Client: What surface does this nanobody cover on its target, the F-box associated domain-containing protein sdz-33 from Caenorhabditis elegans?

Target: MATVPFPILCLPDFVLQKSLKLMGVVEHLCLSILSKNIKQLIATLKGYPKCFSFKFVPFTSLTVVGERFKHFSFRFDIDESSQNANLRSYTDEGTYITLTVPGFTVKHWIEHVAYVLCRNNSIKLVLWEPNIDEVYEIVKDMRTVEVVIVSSEIQSCHLLKLFPSLRYLGVYKAPISAQILTYNLLHLEVKTKVTLNDILISNCSNFSISGNDVSDKELNFFMRSWIKGSNPRLTKFYIRNSLRVRDPYLETVLFQNIDYIETHKKIYWRTFEISRPDGTKADVMWDPLYNSYFNMTVQH

Starting nanobody: QVQLVESGGGLVQPGGSLRLSCAASGFTFSSSAMTWVRQAPGKGPEWIAVISSSGSTMRTDSTKGRFTISRDNAKNTLYLQMTSLKPEDTALYYCAKGLPWSGTYMDYRGPGTQVTVSS

Predicted structure:
Amino acid sequence: MATVPFPILCLPDFVLQKSLKLMGVVEHLCLSILSKNIKQLIATLKGYPKCFSFKFVPFTSLTVVGERFKHFSFRFDIDESSQNANLRSYTDEGTYITLTVPGFTVKHWIEHVAYVLCRNNSIKLVLWEPNIDEVYEIVKDMRTVEVVIVSSEIQSCHLLKLFPSLRYLGVYKAPISAQILTYNLLHLEVKTKVTLNDILISNCSNFSISGNDVSDKELNFFMRSWIKGSNPRLTKFYIRNSLRVRDPYLETVLFQNIDYIETHKKIYWRTFEISRPDGTKADVMWDPLYNSYFNMTVQH
Amino acid sequence: QVQLVESGGGLVQPGGSLRLSCAASGFTFSSSAMTWVRQAPGKGPEWIAVISSSGSTMRTDSTKGRFTISRDNAKNTLYLQMTSLKPEDTALYYCAKGLPWSGTYMDYRGPGTQVTVSS
């Protein structure tokens, strides 16, 4: 008499749901295209990830961020004549698998992954050389969109027209435009070159800059301008300098013509307080040993 | 009782093509996922392609896209179209009912059809 192993697709929904909770993102994606019942069940599970990335032409990839910030990357194989697309993924055993759904384009795959894996109020898109109109068509029915543009000469006005409620924007390799800098973002993250003037005209609440070398003289000018009322929406300003070791910021240069109180002094960081005439205060902190960062947080 | 009978194997030169068939009976074919598995001499079984009842497919990259799984639900028949065949594709090819990681496909498989690609 043949012994029948316990097949996952024949389980009662309660037992099947428990088995699915033990599986990873790749297994969920694979099963979601093989059974409509399993697709719906996976979509009801509490999902993590929130992050997609795709890169248009010559190829498009999808990255899913799962629990504990694990990254799972998939590559689209696109039939140029039909625009049908297959997904390729690695298994834990080192074998590539190819997933095919009849009639699926890249757009269908992104919508499917979002439906199955990303059921939160927000979707984070990491765009690499995007077609902005195609991105809009995918996400226009989603609740909240956070956008990061990694590598592109993207039209800033077009992006802002399509996403008027945008709260978070990252610009990693593309030039930053004045329209982006002056937009009322909650958070702006920049990993491309910015000037002192770019900082002074910015209107975001939280401004994060990496890969730039801003001098103590430039920071002194910025802080004096802030004391006079510049950057009125700013609550947090953070710079990670690109050089790991450099001459430390000189306290006498950094705070020239600025009244301040040193509030904390440790080997790895020092904290100071500065004030506007109206009594608004900000905490300033920097790395005196390696000069690797500068931070200013406005007390509101 | 589940019955699966493979056909269409044989001897073929490198670069050639074959179409394998699997005739199914004894279950509702149109509602079942189906799998092709191969076993080369002295090696363990290797699943190579899966097709759902709705026509969605999953395949290993070991065949480099040269093999295409399909089904005809009206004829209760599963197919494997093989192209650009290579000597390393020499194996006994089976069809199986179900998914390869479920553990059930070994209990619901046919006797297989031999594919030999001469070098």

Consultant: It covers a hydrophobic helical patch and a neighbouring strand. Numbering sequentially along each chain, binder T57, R59 and D61 make backbone hydrogen bonds with target T100, T98 and Y96, and binder D61 forms a salt bridge with target R88. CDR2 also meets target C30, I33 and L34, while CDR3 reaches target P7, L9 and L31. All structures here are computed, and every verdict on binding comes from those models rather than from measurement.

Client: What happens with S52Y+S56M+T57Q+L99W?

Consultant: This mutant is predicted to bind far more weakly, so the starting design stays. Originally, binder S52 sits against target L34, S56 hydrogen-bonds to the backbone of target I33, T57 pairs with target T100, and L99 meets target L9. The mutant cannot be placed reliably. All the replacements add bulk, so crowding is plausible, but none can be blamed individually.

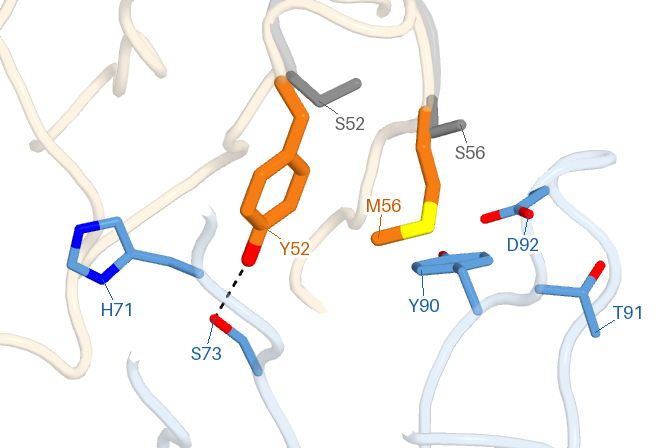
S56M and S52Y near target H71, Y90 and D92, with the old binder overlaid on the new pose, old side chains gray, new ones orange and target residues blue. Each close-up shows one of several predicted models, with close polar atoms joined by dashes; the description keeps to bonds found in a majority of the models.

Client: And A33V+S54G+L99S+T104D?

Consultant: The modelled interface improves, making this the current lead. Binder V33 gains a light touch on target L34, and G54 grazes target P102 as serine did. Binder S99 only brushes target L9 and L34, while D104 loses faint contacts with target P5 and P7. Binder M58 exchanges target I97 for I33 and L34. That hydrophobic contact may help, but no single replacement can take the credit.

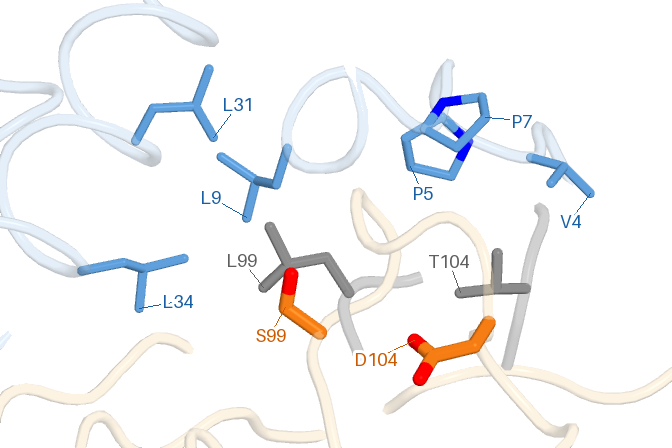
L99S and T104D with target P5, P7, L9 and L34.

Client: What does T57I do alone?

Consultant: Predicted binding is weaker, so threonine stays. The backbone bond to target T100 survives, but binder M58 loses target I33 and binder R59 no longer rests against target T98. Both side chains are beta-branched and suit strands, so threonine's smaller size or its hydroxyl may be what lets its neighbours settle.

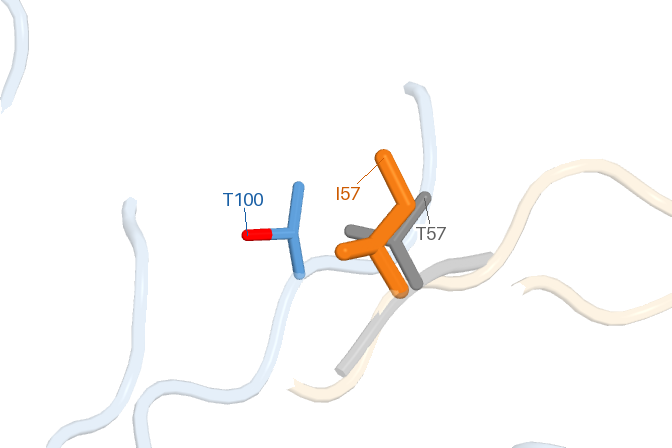
T57I beside target T100.

Client: How about V33A+S102Y+D104E?

Consultant: The modelled interface deteriorates sharply, and the mutant is dropped. In the current lead, binder V33 grazes target L34, S102 grazes target P7 and L9, and D104 has no stable partner. Those light contacts do not explain so large a loss, and the mutant has no dependable placement to examine.

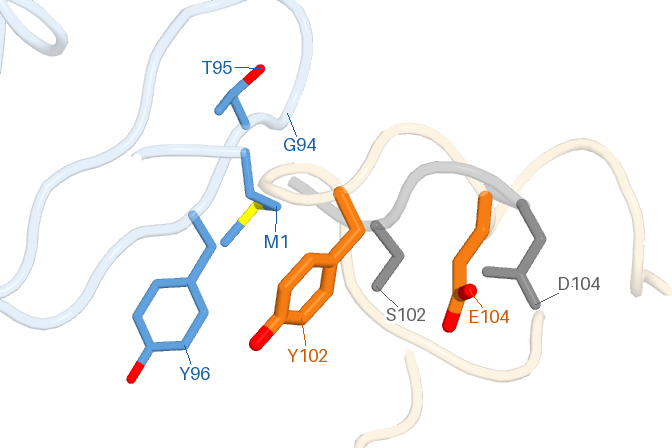
S102Y and D104E near target M1, T95 and Y96, with the old binder overlaid on the new pose.

Client: What comes of S99V+S102I?

Consultant: It is predicted to bind slightly more tightly and becomes the current lead. The serines made only glancing contacts. Now binder V99 lies against target L31 and L34, and I102 against target L16 and L31. Hydrophobic side chains plausibly suit these leucines better than hydroxyls do. The binder also shifts, separating its M58 from target I33 and its W101 from target L34, which may limit the gain.

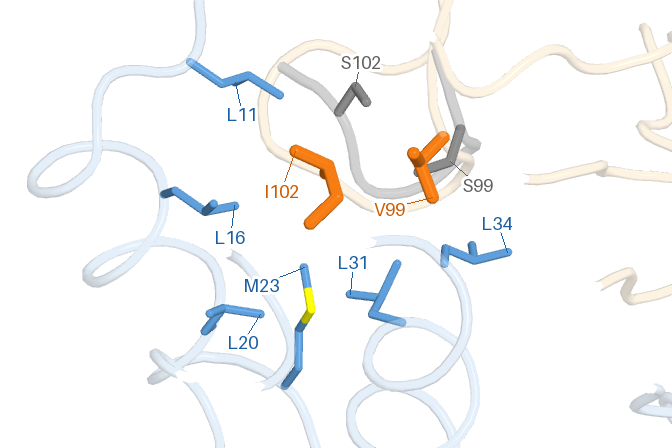
S99V and S102I near target L16, L31 and L34, with the old binder overlaid on the new pose.

Client: How does S32Y+I102L+G103R compare?

Consultant: Predicted binding is about the same, so the current lead stands. Binder position 32, previously unengaged, reaches target F6, P7 and I8 as tyrosine. Binder L102 keeps target L16 but loses L31, and position 103 remains free. In a shifted pose, binder Y105 hydrogen-bonds to the backbone of target I8, while binder W101 loses target E27. The gains and losses may cancel.

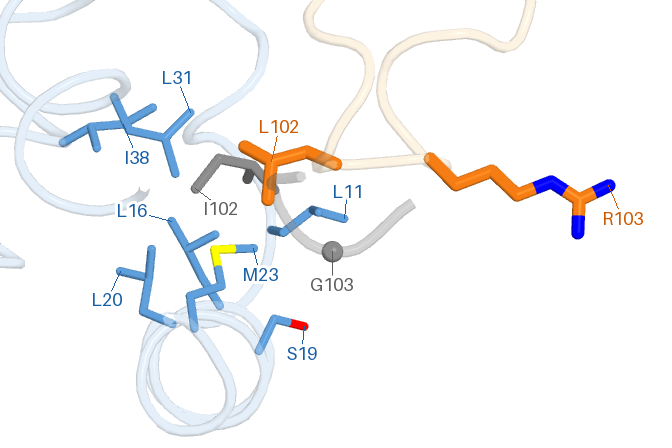
I102L and G103R with target L16, M23 and L31.

Client: And V33I+I102Y+G103R?

Consultant: The modelled interface holds level, and nothing is carried forward. Binder I33 adds target L9 to L34. Binder Y102 spreads over target I8, L11, L16, S19 and M23 but gives up L31, while R103 finds no partner and W101 loses target E27. Tyrosine evidently fits at binder position 102 in this setting, so the earlier loss with S102Y is no general rule against it.

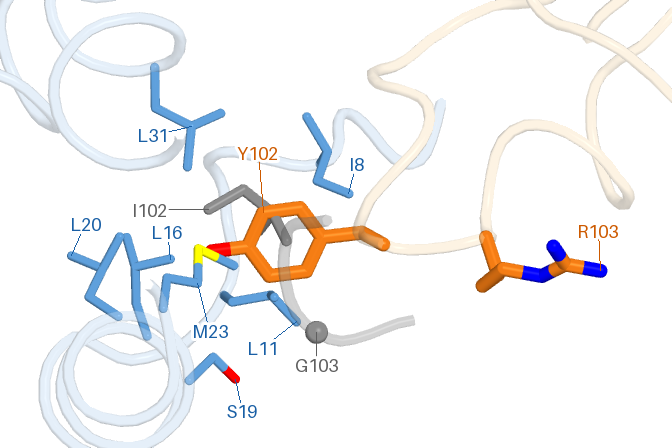
I102Y and G103R with target I8, L16, S19 and M23.

Client: What about V33I+I102F+G103R?

Consultant: There is no appreciable change in predicted binding, and the current lead remains. Binder I33 again adds target L9. As the pose shifts, binder F102 meets target I8, S19 and M23 instead of L16 and L31, R103 reaches target M1, and M58 loses target L99. Extra contact near the target's N-terminus seems to bring no net benefit.

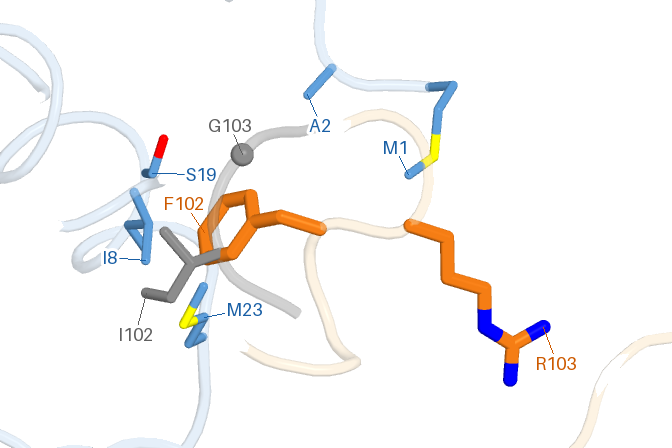
I102F and G103R near target M1, I8, S19 and M23, with the old binder overlaid on the new pose.

Client: What is the effect of G98A+I102L?

Consultant: This mutant is expected to bind about as tightly and is not kept. Binder position 98 has no lasting contact either way, and L102 moves from target L16 and L31 to I8 and M23. Binder D61 loses its salt bridge with target R88 but gains a hydrogen bond to the backbone of target Y96, apparently part of an even exchange.

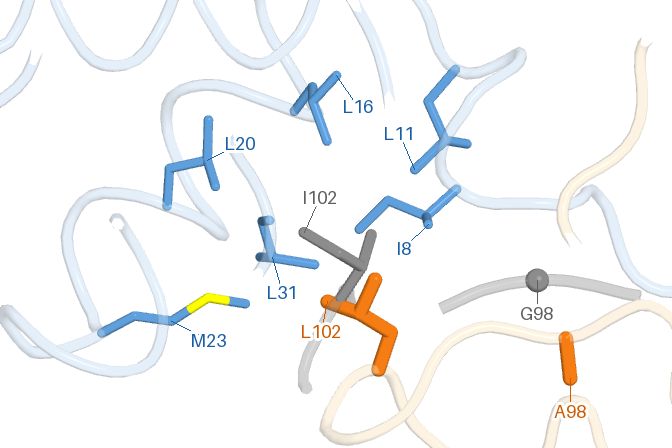
I102L and G98A with target I8, L16, M23 and L31.

Client: And V33I+T60V+G103P?

Consultant: The modelled interface is neither better nor worse, so the current lead stays. Binder I33 keeps target L34, V60 retains a faint contact with target Y96 but not T95, and P103 is as unengaged as glycine. Binder T28, S31 and K97 pick up target I8, P5 and L9, perhaps offset by binder I102 leaving target L31.

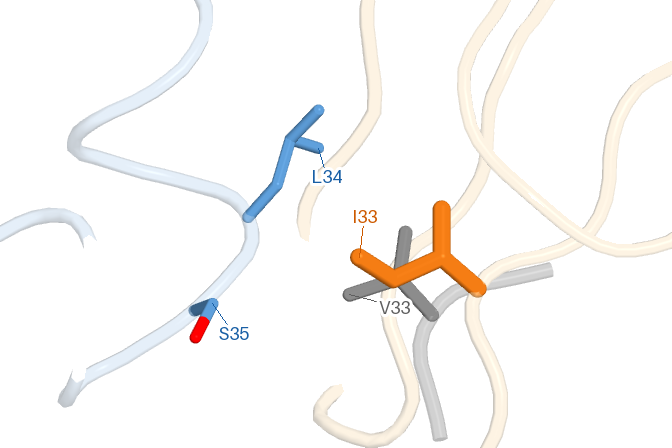
V33I beside target L34 and S35.

Client: How does V99I+I102F+G103R fare?

Consultant: The modelled interface improves slightly, and this becomes the current lead. Binder I99 keeps target L31 and L34, while F102 keeps target L16 and L31 and adds M23 and I38. Binder R103 has no regular partner. The ring seems to cover the hydrophobic helical patch more fully. Since I102F+G103R brought no gain alongside V33I, its value probably depends on the surrounding side chains.

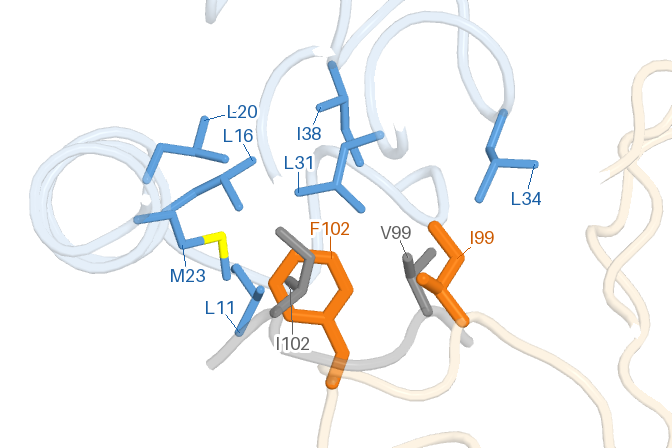
I102F and V99I with target L16, M23, L31, L34 and I38.

Client: What follows from V33I+R103Q+D104H?

Consultant: Predicted binding is essentially unchanged, so these replacements are left behind. Binder I33 rests against target L9 and L34, where valine only grazed L34, and binder M58 trades target L99 for L34. Binder positions 103 and 104 have no persistent contact before or after, which may explain why their charges seem dispensable.

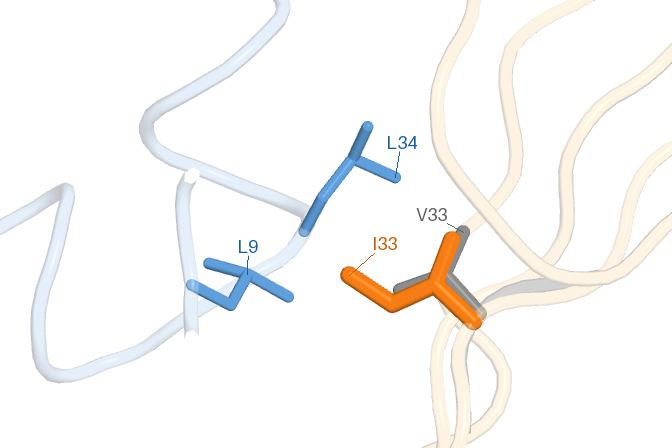
V33I with target L9 and L34.

Client: What about V50I by itself?

Consultant: It is predicted to bind more weakly, so valine stays. Binder V50 sits against target L34, whereas the larger isoleucine hardly reaches it. The pose shifts, and despite new contacts with target M1, binder W47, T60 and D61 lose target I97, T95 and the R88 salt bridge, respectively. One extra carbon here may be enough to disturb the fit along the strand.

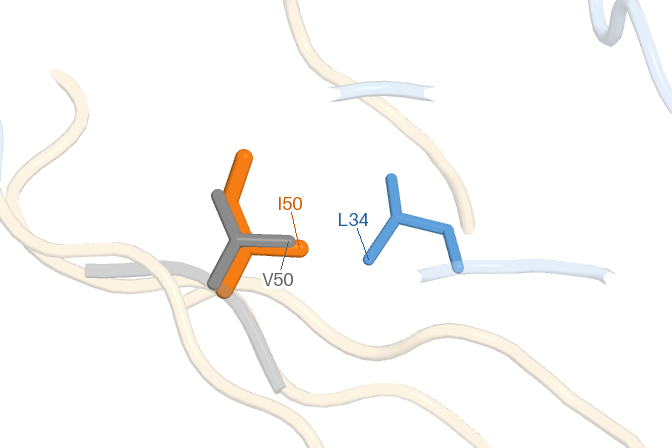
V50I beside target L34.

Client: And I99V+R103G?

Consultant: The modelled interface deteriorates slightly, leaving the current lead in place. Binder V99 loses target L31 and only brushes L34, and binder T60 loses target T95. Neither residue at binder position 103 makes a stable contact, so the shorter side chain at 99 is the likelier cause, though it is not isolated.

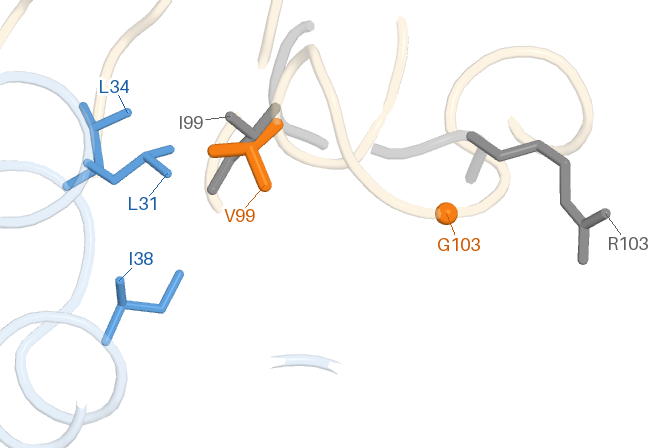
I99V and R103G with target L31, L34 and I38.

Client: Which design comes out best overall?

Consultant: The one carrying A33V+S54G+L99I+S102F+G103R+T104D. It is predicted to bind far more tightly than the start, with moderate confidence in its modelled interface.

Its sequence: QVQLVESGGGLVQPGGSLRLSCAASGFTFSSSVMTWVRQAPGKGPEWIAVISSGGSTMRTDSTKGRFTISRDNAKNTLYLQMTSLKPEDTALYYCAKGIPWFRDYMDYRGPGTQVTVSS

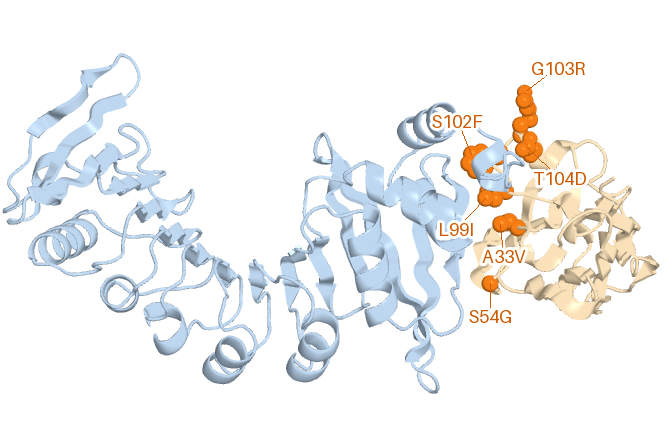
The whole final complex, with the target pale blue, the binder pale orange and side chains that differ from the start as orange spheres.

Client: So what does this target want from a binder?

Consultant: The predictions favor strand pairing combined with hydrophobic cover of the helices. Binder T57, R59 and D61 pair with target T100, T98 and Y96, with the acidic D61 also meeting target R88 and binder M58 spanning target C30, I97 and L99. On the helices, they favor a branched hydrophobic residue at binder 99 against target L31 and L34, the retained W101 over target E27, C30 and L31, and a large hydrophobic residue at 102. Isoleucine at 99 with phenylalanine at 102 does best, by a slight margin and in a combined mutant.

They disfavor isoleucine at binder 50 or 57, and enlarging 52, 56, 57 and 99 together. Binder 103 tolerates varied side chains, and added contacts with the target's N-terminal stretch bring no clear predicted gain.